# Homogentisate 1,2-dioxygenase minibinder: what each mutation did at the interface

The target here is homogentisate 1,2-dioxygenase from Alphaproteobacteria, possibly just one domain of it. The enzyme family opens the aromatic ring of homogentisate during tyrosine breakdown. The structures and the binding effects below are all computed predictions; none of them was measured.

Target: MRAGFLACLILAASTGGALAEDGCERFAWPVDRERELFSDGFVAGVASESALPRDGVFALLLQPVATVIYMVPPERGRDDGLGGLVTLEWISAGRYQITLSADAWVDAVQNERRLVPVAASSRPDCPGIRQSIQFDVQNQPLTLQFGGAAVSRLNIAVLRAR

Starting binder: MTKKELYRLLMKLFSEYLEEHALPEEREYVLEHMIDFMNEQFAKFDKELEKEDLSDEELEERVREFFEELVNSADFKGLFEKYIEEYNEENQ

This is the structural model for those sequences.
């Protein structure tokens, strides 16, 4: 009887809210893959206006938005801060989540047209991850355009949504 | 010359500097850690140019002069040496 109460008390203590306090679990969809990939410390830096062979994980080196040659010009009023773009030369058709380490606006472009976001989720309280945006993409090259960032190095994960 | 062309020239010169003064394995680390500094220096340079009405040829010369002064500055040399040292300490 006393050992059972102690085990129950231990379980109650182990359910303490400290682990539930970060906001990573409060994204509208899981970002645990992105957290792991960003935290491994091997996210390669890529210059803006580069092409990558496929979807994956990288860090985009940003520059003043006014200096970026966008494929599709940003909407009026989105011309401040740091930005850049990258083209993924190959991506299978499907739903992807574009997960960022910092605040930035994102335009996903295929066939010279902006895609409409399926959904977006952001949290100020998830270490290393600020936002995630879902797009339905076609099996065509995908250009991701960014701007309005306050940082010069943006971690980006392009993963298929589960 | 547009701001886009000026920035590209500046960053091309910086890339060439890294090719001459950093080992291949050091270049990515230094670039990634100095990009904030380079963006700040470009912003100062661009602001100075607002006071002048220069031809494209004059602008190109000014970027090259600016970069030459920049790489000889204590701030640039200090950061460059710092990040080279950090890379090598982390990879020992």
């Amino acid at each position: 009887m006393r050992a059972g109460f102690l085990a129950c008390l231990i379980l109650a203590a182990s359910t303490g809210g400290a682990l539930a306090e970060d906001g990573c679990e409060r994204f509208a969809w899981p970002v645990d893959r992105e957290r792991e990939l960003f935290s491994d410390g091997f996210v390669a830096g890529v210059a803006s206006e580069s092409a990558l062979p496929r979807d994956g994980v990288f860090a985009l080196l940003l520059q003043p938005v006014a200096t970026v040659i966008y494929m599709v010009p940003p909407e009026r009023g989105r011309d401040d801060g740091l930005g850049g773009l990258v083209t993924l030369e190959w991506i299978s058709a499907g739903r992807y989540q574009i997960t960022l380490s910092a605040d930035a606006w994102v335009d996903a472009v295929q066939n010279e047209r902006r895609l409409v976001p399926v959904a977006a989720s952001s949290r100020p309280d998830c270490p290393g991850i600020r936002q995630s945006i879902q797009f339905d993409v076609q099996n065509q090259p995908l250009t991701l355009q960014f701007g309005g960032a306050a940082v010069s190095r943006l971690n980006i994960a392009v993963l298929r949504a589960r | 010359m547009t701001k886009k062309e000026l920035y590209r020239l500046l960053m091309k010169l910086f890339s060439e500097y890294l090719e001459e003064h950093a080992l291949p394995e050091e270049r990515e680390y230094v670039l990634e850690h100095m990009i904030d500094f380079m963006n700040e220096q470009f912003a100062k340079f661009d602001k100075e140019l607002e006071k002048e009405d220069l031809s494209d040829e004059e602008l190109e010369e000014r970027v090259r002069e600016f970069f030459e002064e920049l790489v000889n500055s204590a701030d640039f040399k200090g950061l460059f040496e710092k990040y080279i040292e950090e890379y090598n300490e982390e990879n020992q």

The starting design is a 92-residue helical minibinder that laid its first two helices on the target. From helix 1, binder Y7 packed on target Q63, P64 and T67. Nearby, binder K4 covered T67, V68 and I69 and hydrogen-bonded to the backbone of V68, while binder R8 paired with target E49.

Helix 2 covered the other half of the site. Binder E32 formed a salt bridge with target R153 and packed on L61, binder I35 sat on S152, and binder N39 hydrogen-bonded to S152 and to the backbone of L62. Binder F42 rested on T67. The surface is therefore mixed: greasy patches at L61, P64 and I69, charges at E49 and R153, and polar groups between them.

Each trial below is compared with the parent, meaning the best design up to that point.

## 1. Y7I

As a variant of the parent, Y7I was predicted to be a far weaker binder of the target, so the parent stayed. Y7 had packed on target Q63, P64 and T67. With isoleucine there, the model gave no reliable placement for the binder. A likely reason is the loss of the aromatic ring, which isoleucine's smaller side chain cannot replace.

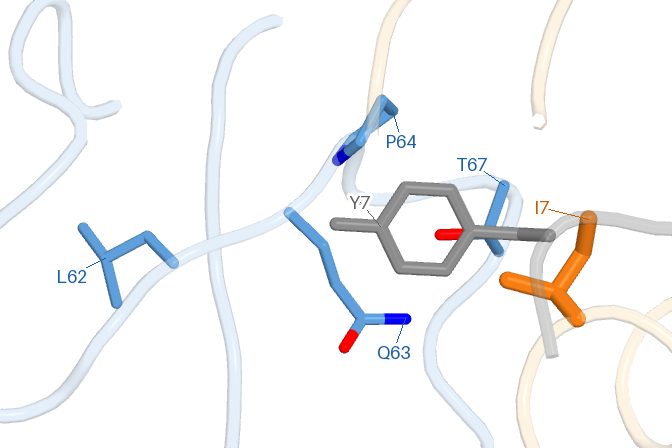
Close-up of Y7I in the binder, with the old side chain in gray, the new one in orange and target residues L62, Q63, P64 and T67 in blue. These views use one predicted model apiece and draw its polar contacts as dashes; only those that persist from model to model count as bonds in the text.

## 2. K4R

The K4R substitution was predicted to be neutral with respect to affinity for the target, and the parent was kept. K4 had packed on target T67, V68 and I69, with a hydrogen bond to the backbone of V68. R4 gave up V68 but formed a salt bridge with E49 and still packed on T67 and I69. Both side chains are long and positively charged, which probably explains the even result.

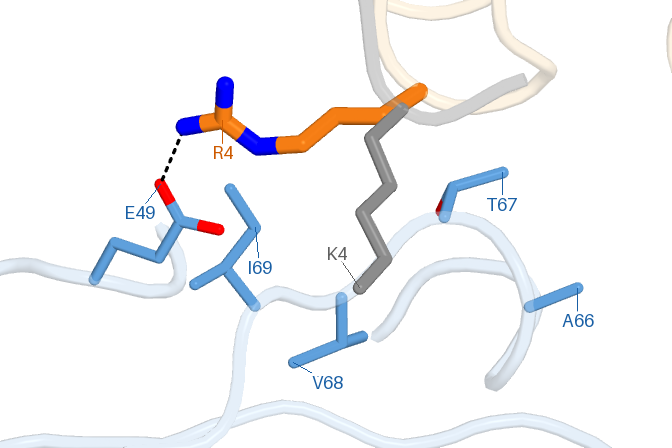
Close-up of K4R in the binder, with target residues E49, A66, T67, V68 and I69.

## 3. Y7R/E28D/E32F/I35V

If Y7R/E28D/E32F/I35V were made together, binding would probably be badly compromised; the parent stayed. Before the change, Y7 packed on Q63, P64 and T67, E28 hydrogen-bonded to the backbone of G45, E32 paired with R153, and I35 sat on S152. The modelled complex lost any dependable arrangement. E32F removed the charge facing R153, which may have contributed, but four simultaneous mutations cannot be ranked by blame.

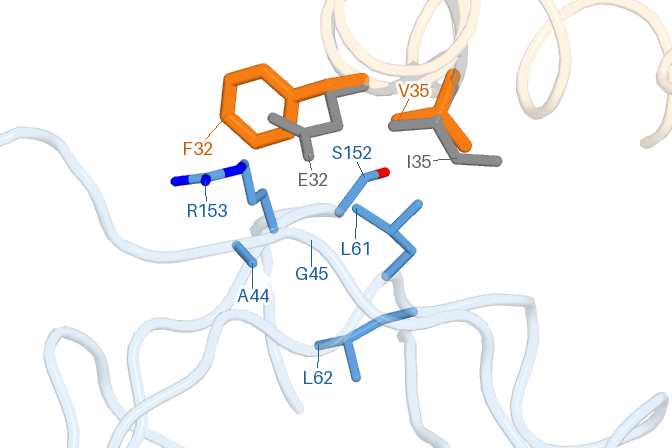
Close-up of E32F and I35V, with the variant laid onto the earlier design's pose, near target residues A44, G45, L61, L62, S152 and R153.

## 4. Y7W

As a variant of the parent, Y7W was predicted to be an equally effective binder of the target, so the parent did not change. Y7 packed on target Q63, P64 and T67, and W7 packed on the same three residues. Tryptophan is also a large aromatic, so it plausibly does the same job.

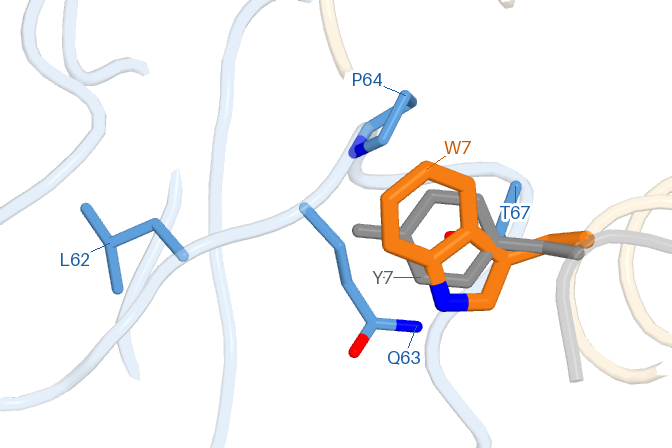
Close-up of Y7W in the binder, with target residues L62, Q63, P64 and T67.

## 5. I35L

The I35L substitution was predicted to enhance affinity for the target, and it became the new parent. I35 had packed only on target S152, whereas L35 packed on both L61 and S152. Binder D36 also gained a hydrogen bond to the backbone of S152, while binder L31 let go of L61. The added apolar contact between L35 and L61 probably helped.

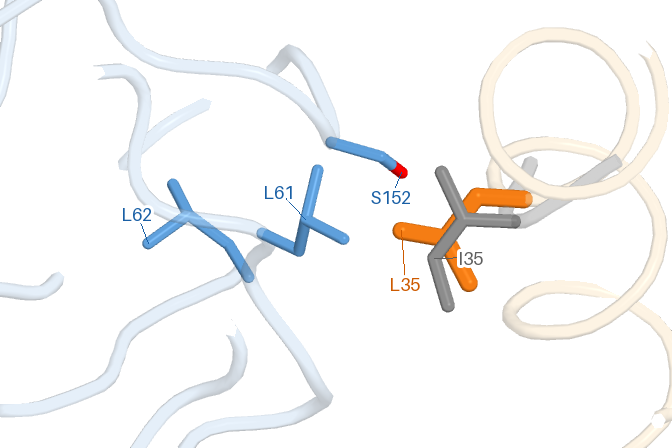
Close-up of I35L in the binder, with target residues L61, L62 and S152.

## 6. K3R/E32D/L35T/F42N

If K3R/E32D/L35T/F42N were made together, binding would probably be severely compromised; the parent stayed. In the parent, K3 lay at the edge of A66 and T67, E32 paired with R153 and packed on L61, L35 covered L61 and S152, and F42 packed on T67. The variant had no trustworthy predicted pose. L35T and F42N both replaced apolar side chains with polar ones, a plausible problem, though the group does not show which mutation mattered most.

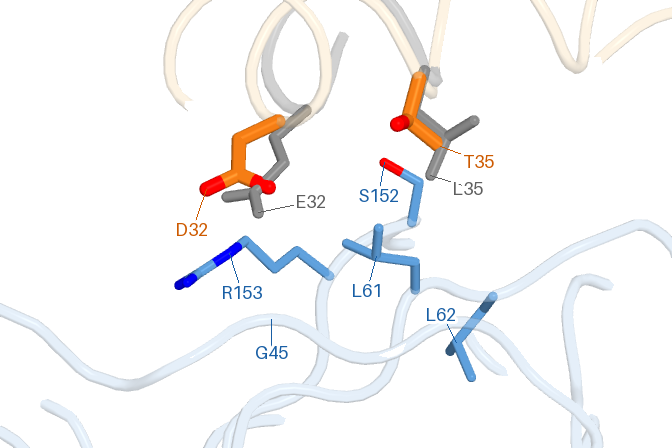
Close-up of E32D and L35T in the binder, with target residues G45, L61, L62, S152 and R153.

## 7. K3T/K4L/L31I/D36S

As a variant of the parent, K3T/K4L/L31I/D36S was predicted to be a far weaker binder of the target, and the parent was retained. K4 had by now settled into a salt bridge with target E49, and D36 hydrogen-bonded to S152 and its backbone. K3 made only marginal contact, and L31 had no lasting one. The prediction no longer placed the binder with confidence. Losing the positive charge opposite E49 may be part of it, but the effects cannot be separated.

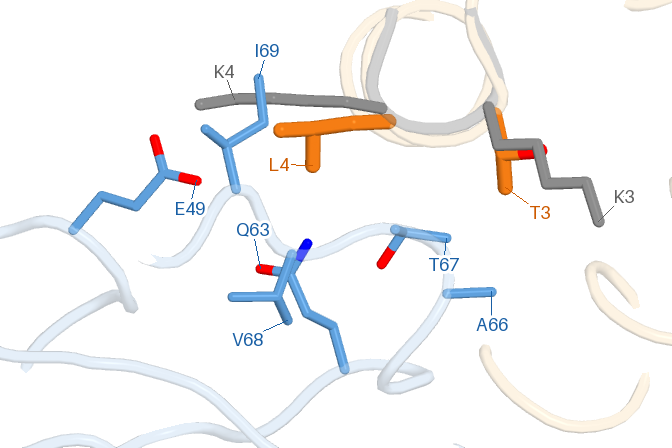
Close-up of K4L and K3T, with the variant laid onto the earlier design's pose, near target residues E49, Q63, A66, T67, V68 and I69.

## 8. A43I

The A43I substitution was predicted to enhance affinity for the target by a large margin, and it became the new parent. A43, on helix 2, had no lasting contact with the target. I43 packed on P64, a loop residue already touched by binder Y7. The larger apolar side chain probably covered a greasy spot that alanine was too small to reach.

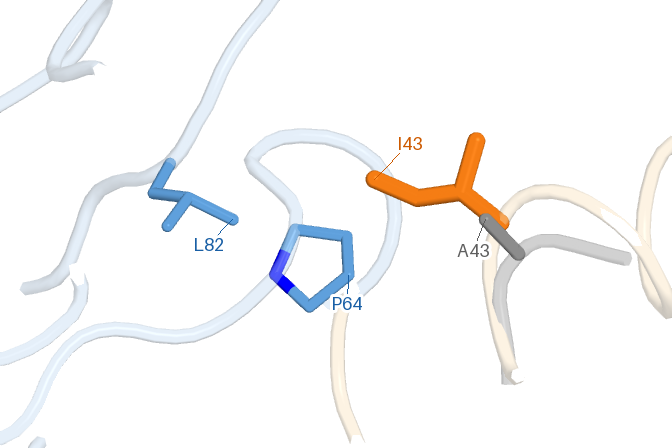
Close-up of A43I in the binder, with target residues P64 and L82.

## 9. R8P/E32Q/L35M/I43V

If R8P/E32Q/L35M/I43V were made together, binding would probably be heavily compromised; the parent stayed. The binder shifted on the target. P8 lost the salt bridge R8 had made with E49, and V43 only grazed P64. Q32 kept L61 and hydrogen-bonded to R153 and to the backbone of target V43, while M35 kept only a hydrogen bond from its own backbone to S152. The new contacts did not make up for the losses, among which the missing charge pair at E49 is a reasonable suspect.

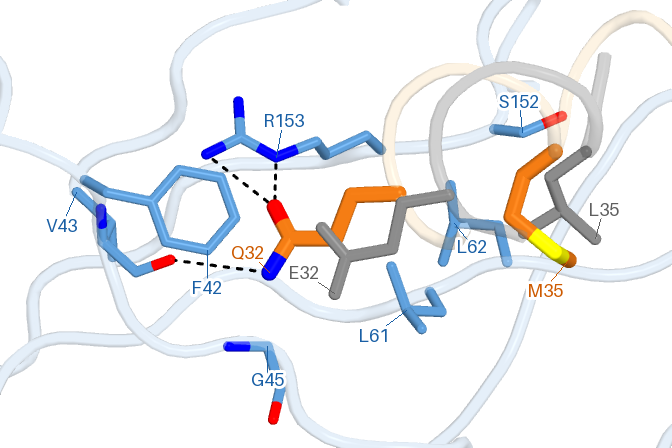
Close-up of E32Q and L35M in the binder, with target residues F42, V43, G45, L61, L62, S152 and R153.

## 10. S15K/E26Q/E28Q/L59K

As a variant of the parent, S15K/E26Q/E28Q/L59K was predicted to be a stronger binder of the target, and it became the new parent. None of the four original residues had a lasting target contact, and afterwards only Q28 came near one, brushing L61. The contacts do not explain the gain. Together the mutations made an acidic binder less negative, which may matter, but no single one can be credited.

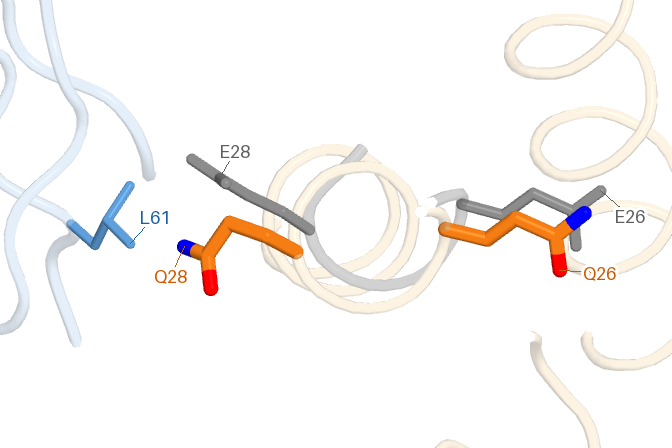
Close-up of E28Q and E26Q in the binder, with target residue L61.

## 11. E32V

The E32V substitution was predicted to reduce affinity for the target, so the parent stayed. E32 had packed on target L61 and formed a salt bridge with R153. V32 kept L61 but, having no charge, could not pair with R153. That loss is the likeliest reason, although binder F42 also let go of P64.

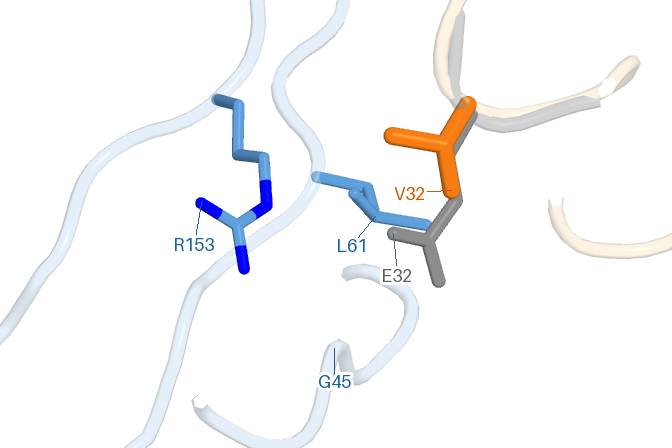
Close-up of E32V in the binder, with target residues G45, L61 and R153.

## 12. K4H/Y7L/D36S/I43Y

If K4H/Y7L/D36S/I43Y were made together, binding would probably be greatly compromised; the parent was kept. The parent used K4 against E49, T67 and I69, Y7 against Q63, P64 and T67, D36 against S152, and I43 against P64. After the change, no position could be assigned with confidence. Y7L removed an aromatic ring, a plausible contributor, but the other three mutations also touched working contacts.

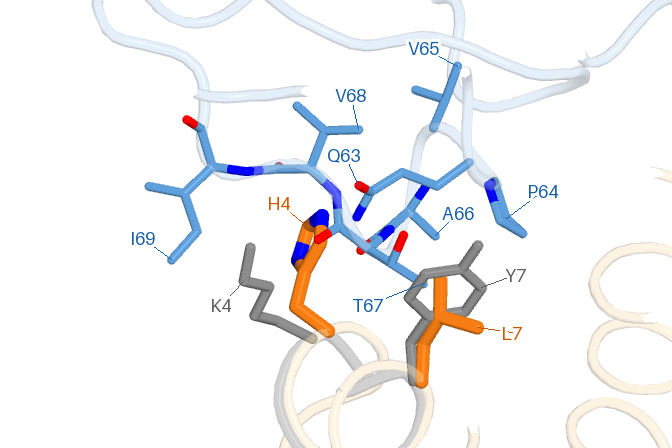
Close-up of K4H and Y7L, with the variant laid onto the earlier design's pose, near target residues Q63, P64, V65, A66, T67, V68 and I69.

## 13. Y7R

As a variant of the parent, Y7R was predicted to be a far weaker binder of the target, and the parent stayed. Y7 had packed on target Q63, P64 and T67. R7 held no lasting contact, and the whole binder adopted a different pose. A charged, non-aromatic side chain probably suits this spot poorly.

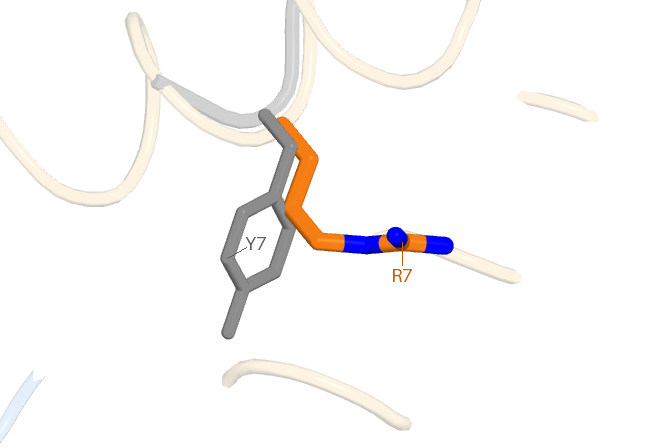
Close-up of Y7R, with the old binder laid onto the new pose and no target residue close enough to be drawn.

## 14. Q28F

The Q28F substitution was predicted to reduce affinity for the target, and the parent was retained. Q28 had only brushed target L61, while F28 packed on both G45 and L61. More contact came with a weaker prediction, so the contacts do not explain this one.

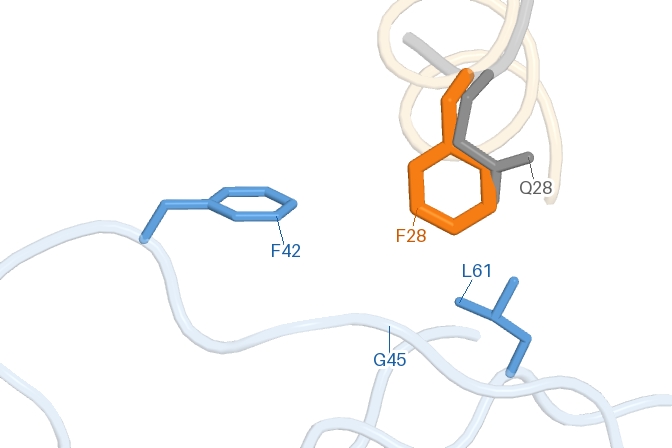
Close-up of Q28F in the binder, with target residues F42, G45 and L61.

## 15. K4A/Y7L/Q28M/I43V

If K4A/Y7L/Q28M/I43V were made together, binding would probably be strongly compromised; the parent stayed. K4 had paired with target E49, Y7 had packed on Q63, P64 and T67, I43 had packed on P64, and Q28 had done little. The predicted placement became unreliable. K4A removed a charge and Y7L a ring, both credible causes, but their shares are unknown.

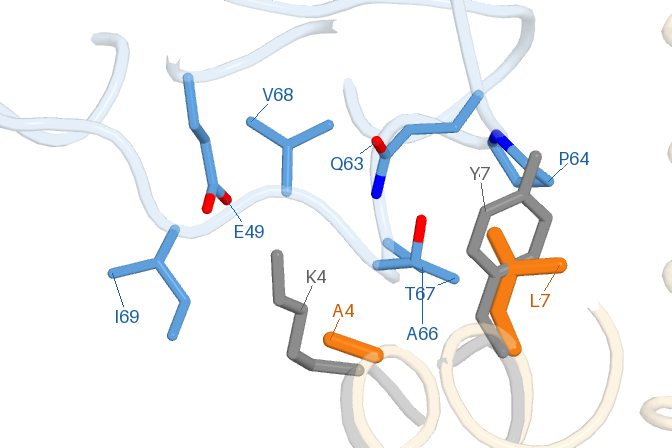
Close-up of Y7L and K4A, with the variant laid onto the earlier design's pose, near target residues E49, Q63, P64, A66, T67, V68 and I69.

## 16. F42L

As a variant of the parent, F42L was predicted to be a far weaker binder of the target, so the parent stayed. Binder F42 had packed on target P64 and T67, and L42 kept only P64. Leucine is apolar too, so the smaller size and missing ring are the probable issue.

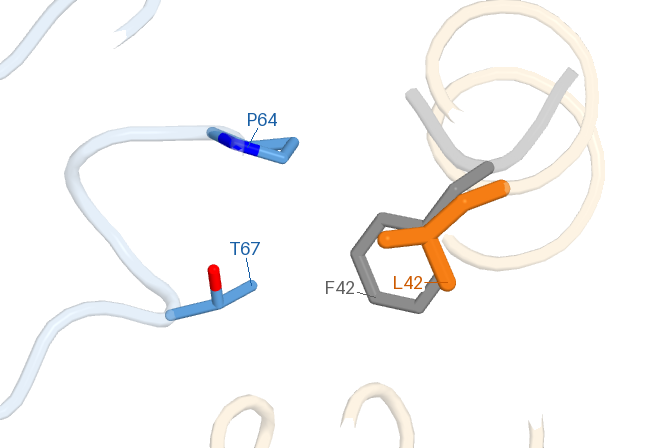
Close-up of F42L in the binder, with target residues P64 and T67.

## 17. L35T

The L35T substitution was predicted to reduce affinity for the target substantially, and the parent was kept. L35 had packed on target L61 and S152, and T35 held only S152. Binder Q28 and E32 gained hydrogen bonds to the backbone of G45, yet these did not compensate. Threonine is smaller and more polar, a likely poor match for L61.

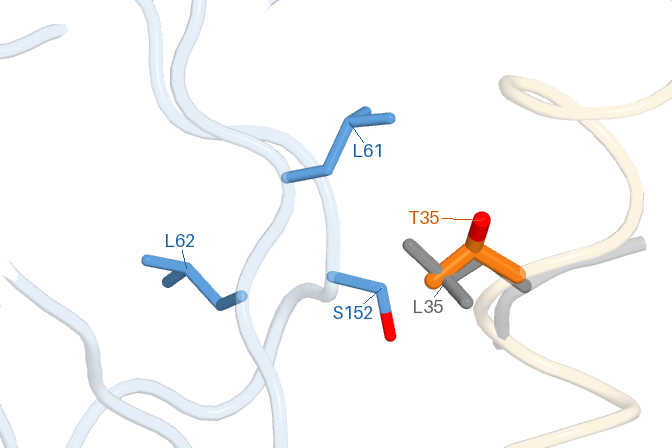
Close-up of L35T in the binder, with target residues L61, L62 and S152.

## 18. L35R

If L35R were made, binding would probably be severely compromised; the parent stayed. R35 still packed on target L61 and S152, and it added a hydrogen bond to the backbone of L62. Binder F42 lost P64. Since the local contacts survived, the likelier problem is a charge placed where an apolar side chain had been.

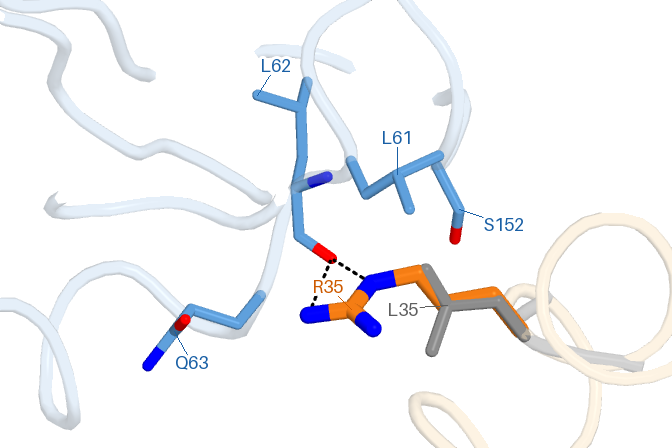
Close-up of L35R in the binder, with target residues L61, L62, Q63 and S152.

## The final design

The best design overall was the parent from trial 10, which carries I35L, A43I, S15K, E26Q, E28Q and L59K. It was predicted to bind far better than the starting design.

Final binder: MTKKELYRLLMKLFKEYLEEHALPEQRQYVLEHMLDFMNEQFIKFDKELEKEDLSDEEKEERVREFFEELVNSADFKGLFEKYIEEYNEENQ

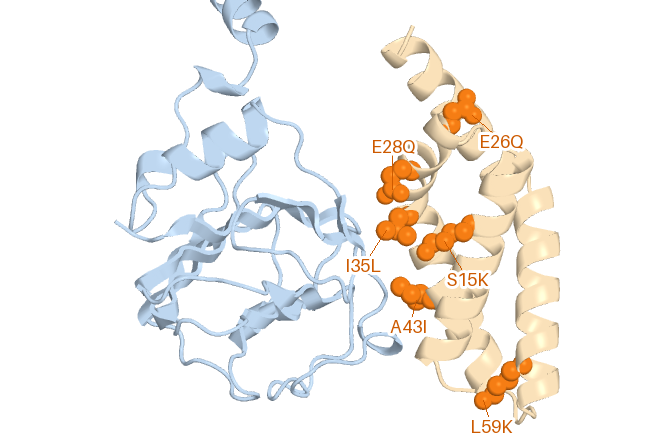
The whole final complex, with the target in pale blue, the binder in pale orange and the side chains that differ from the start as orange spheres.

## What this target wants from a binder

The predictions favor a large aromatic at binder position 7, over target Q63, P64 and T67. Tyrosine and tryptophan came out even, while isoleucine and arginine each failed alone. Leucine was tried there only in groups that failed. Position 42 follows a similar rule: phenylalanine reaches P64 and T67, and leucine was much worse.

Position 35 favors leucine, which spans L61 and S152. Isoleucine was acceptable but weaker, and threonine and arginine were both poor. At position 43, isoleucine on P64 clearly beat alanine; valine and tyrosine appeared only in failed groups, so their own effects remain open.

Charge matters at two places. Glutamate at position 32 suits target R153, and valine there was worse. At position 4, lysine and arginine performed alike near E49; uncharged replacements and histidine were tested only in combinations that failed. D36 and N39 make hydrogen bonds around S152 and L62 that look worth keeping, though N39 was never varied and D36 only within groups.

Away from the main contacts, making the binder less acidic was favored as a set of four, with no single mutation proven. Avoid assuming that more contact means better binding: Q28F and L35R both kept or gained contacts and were still predicted to be weaker.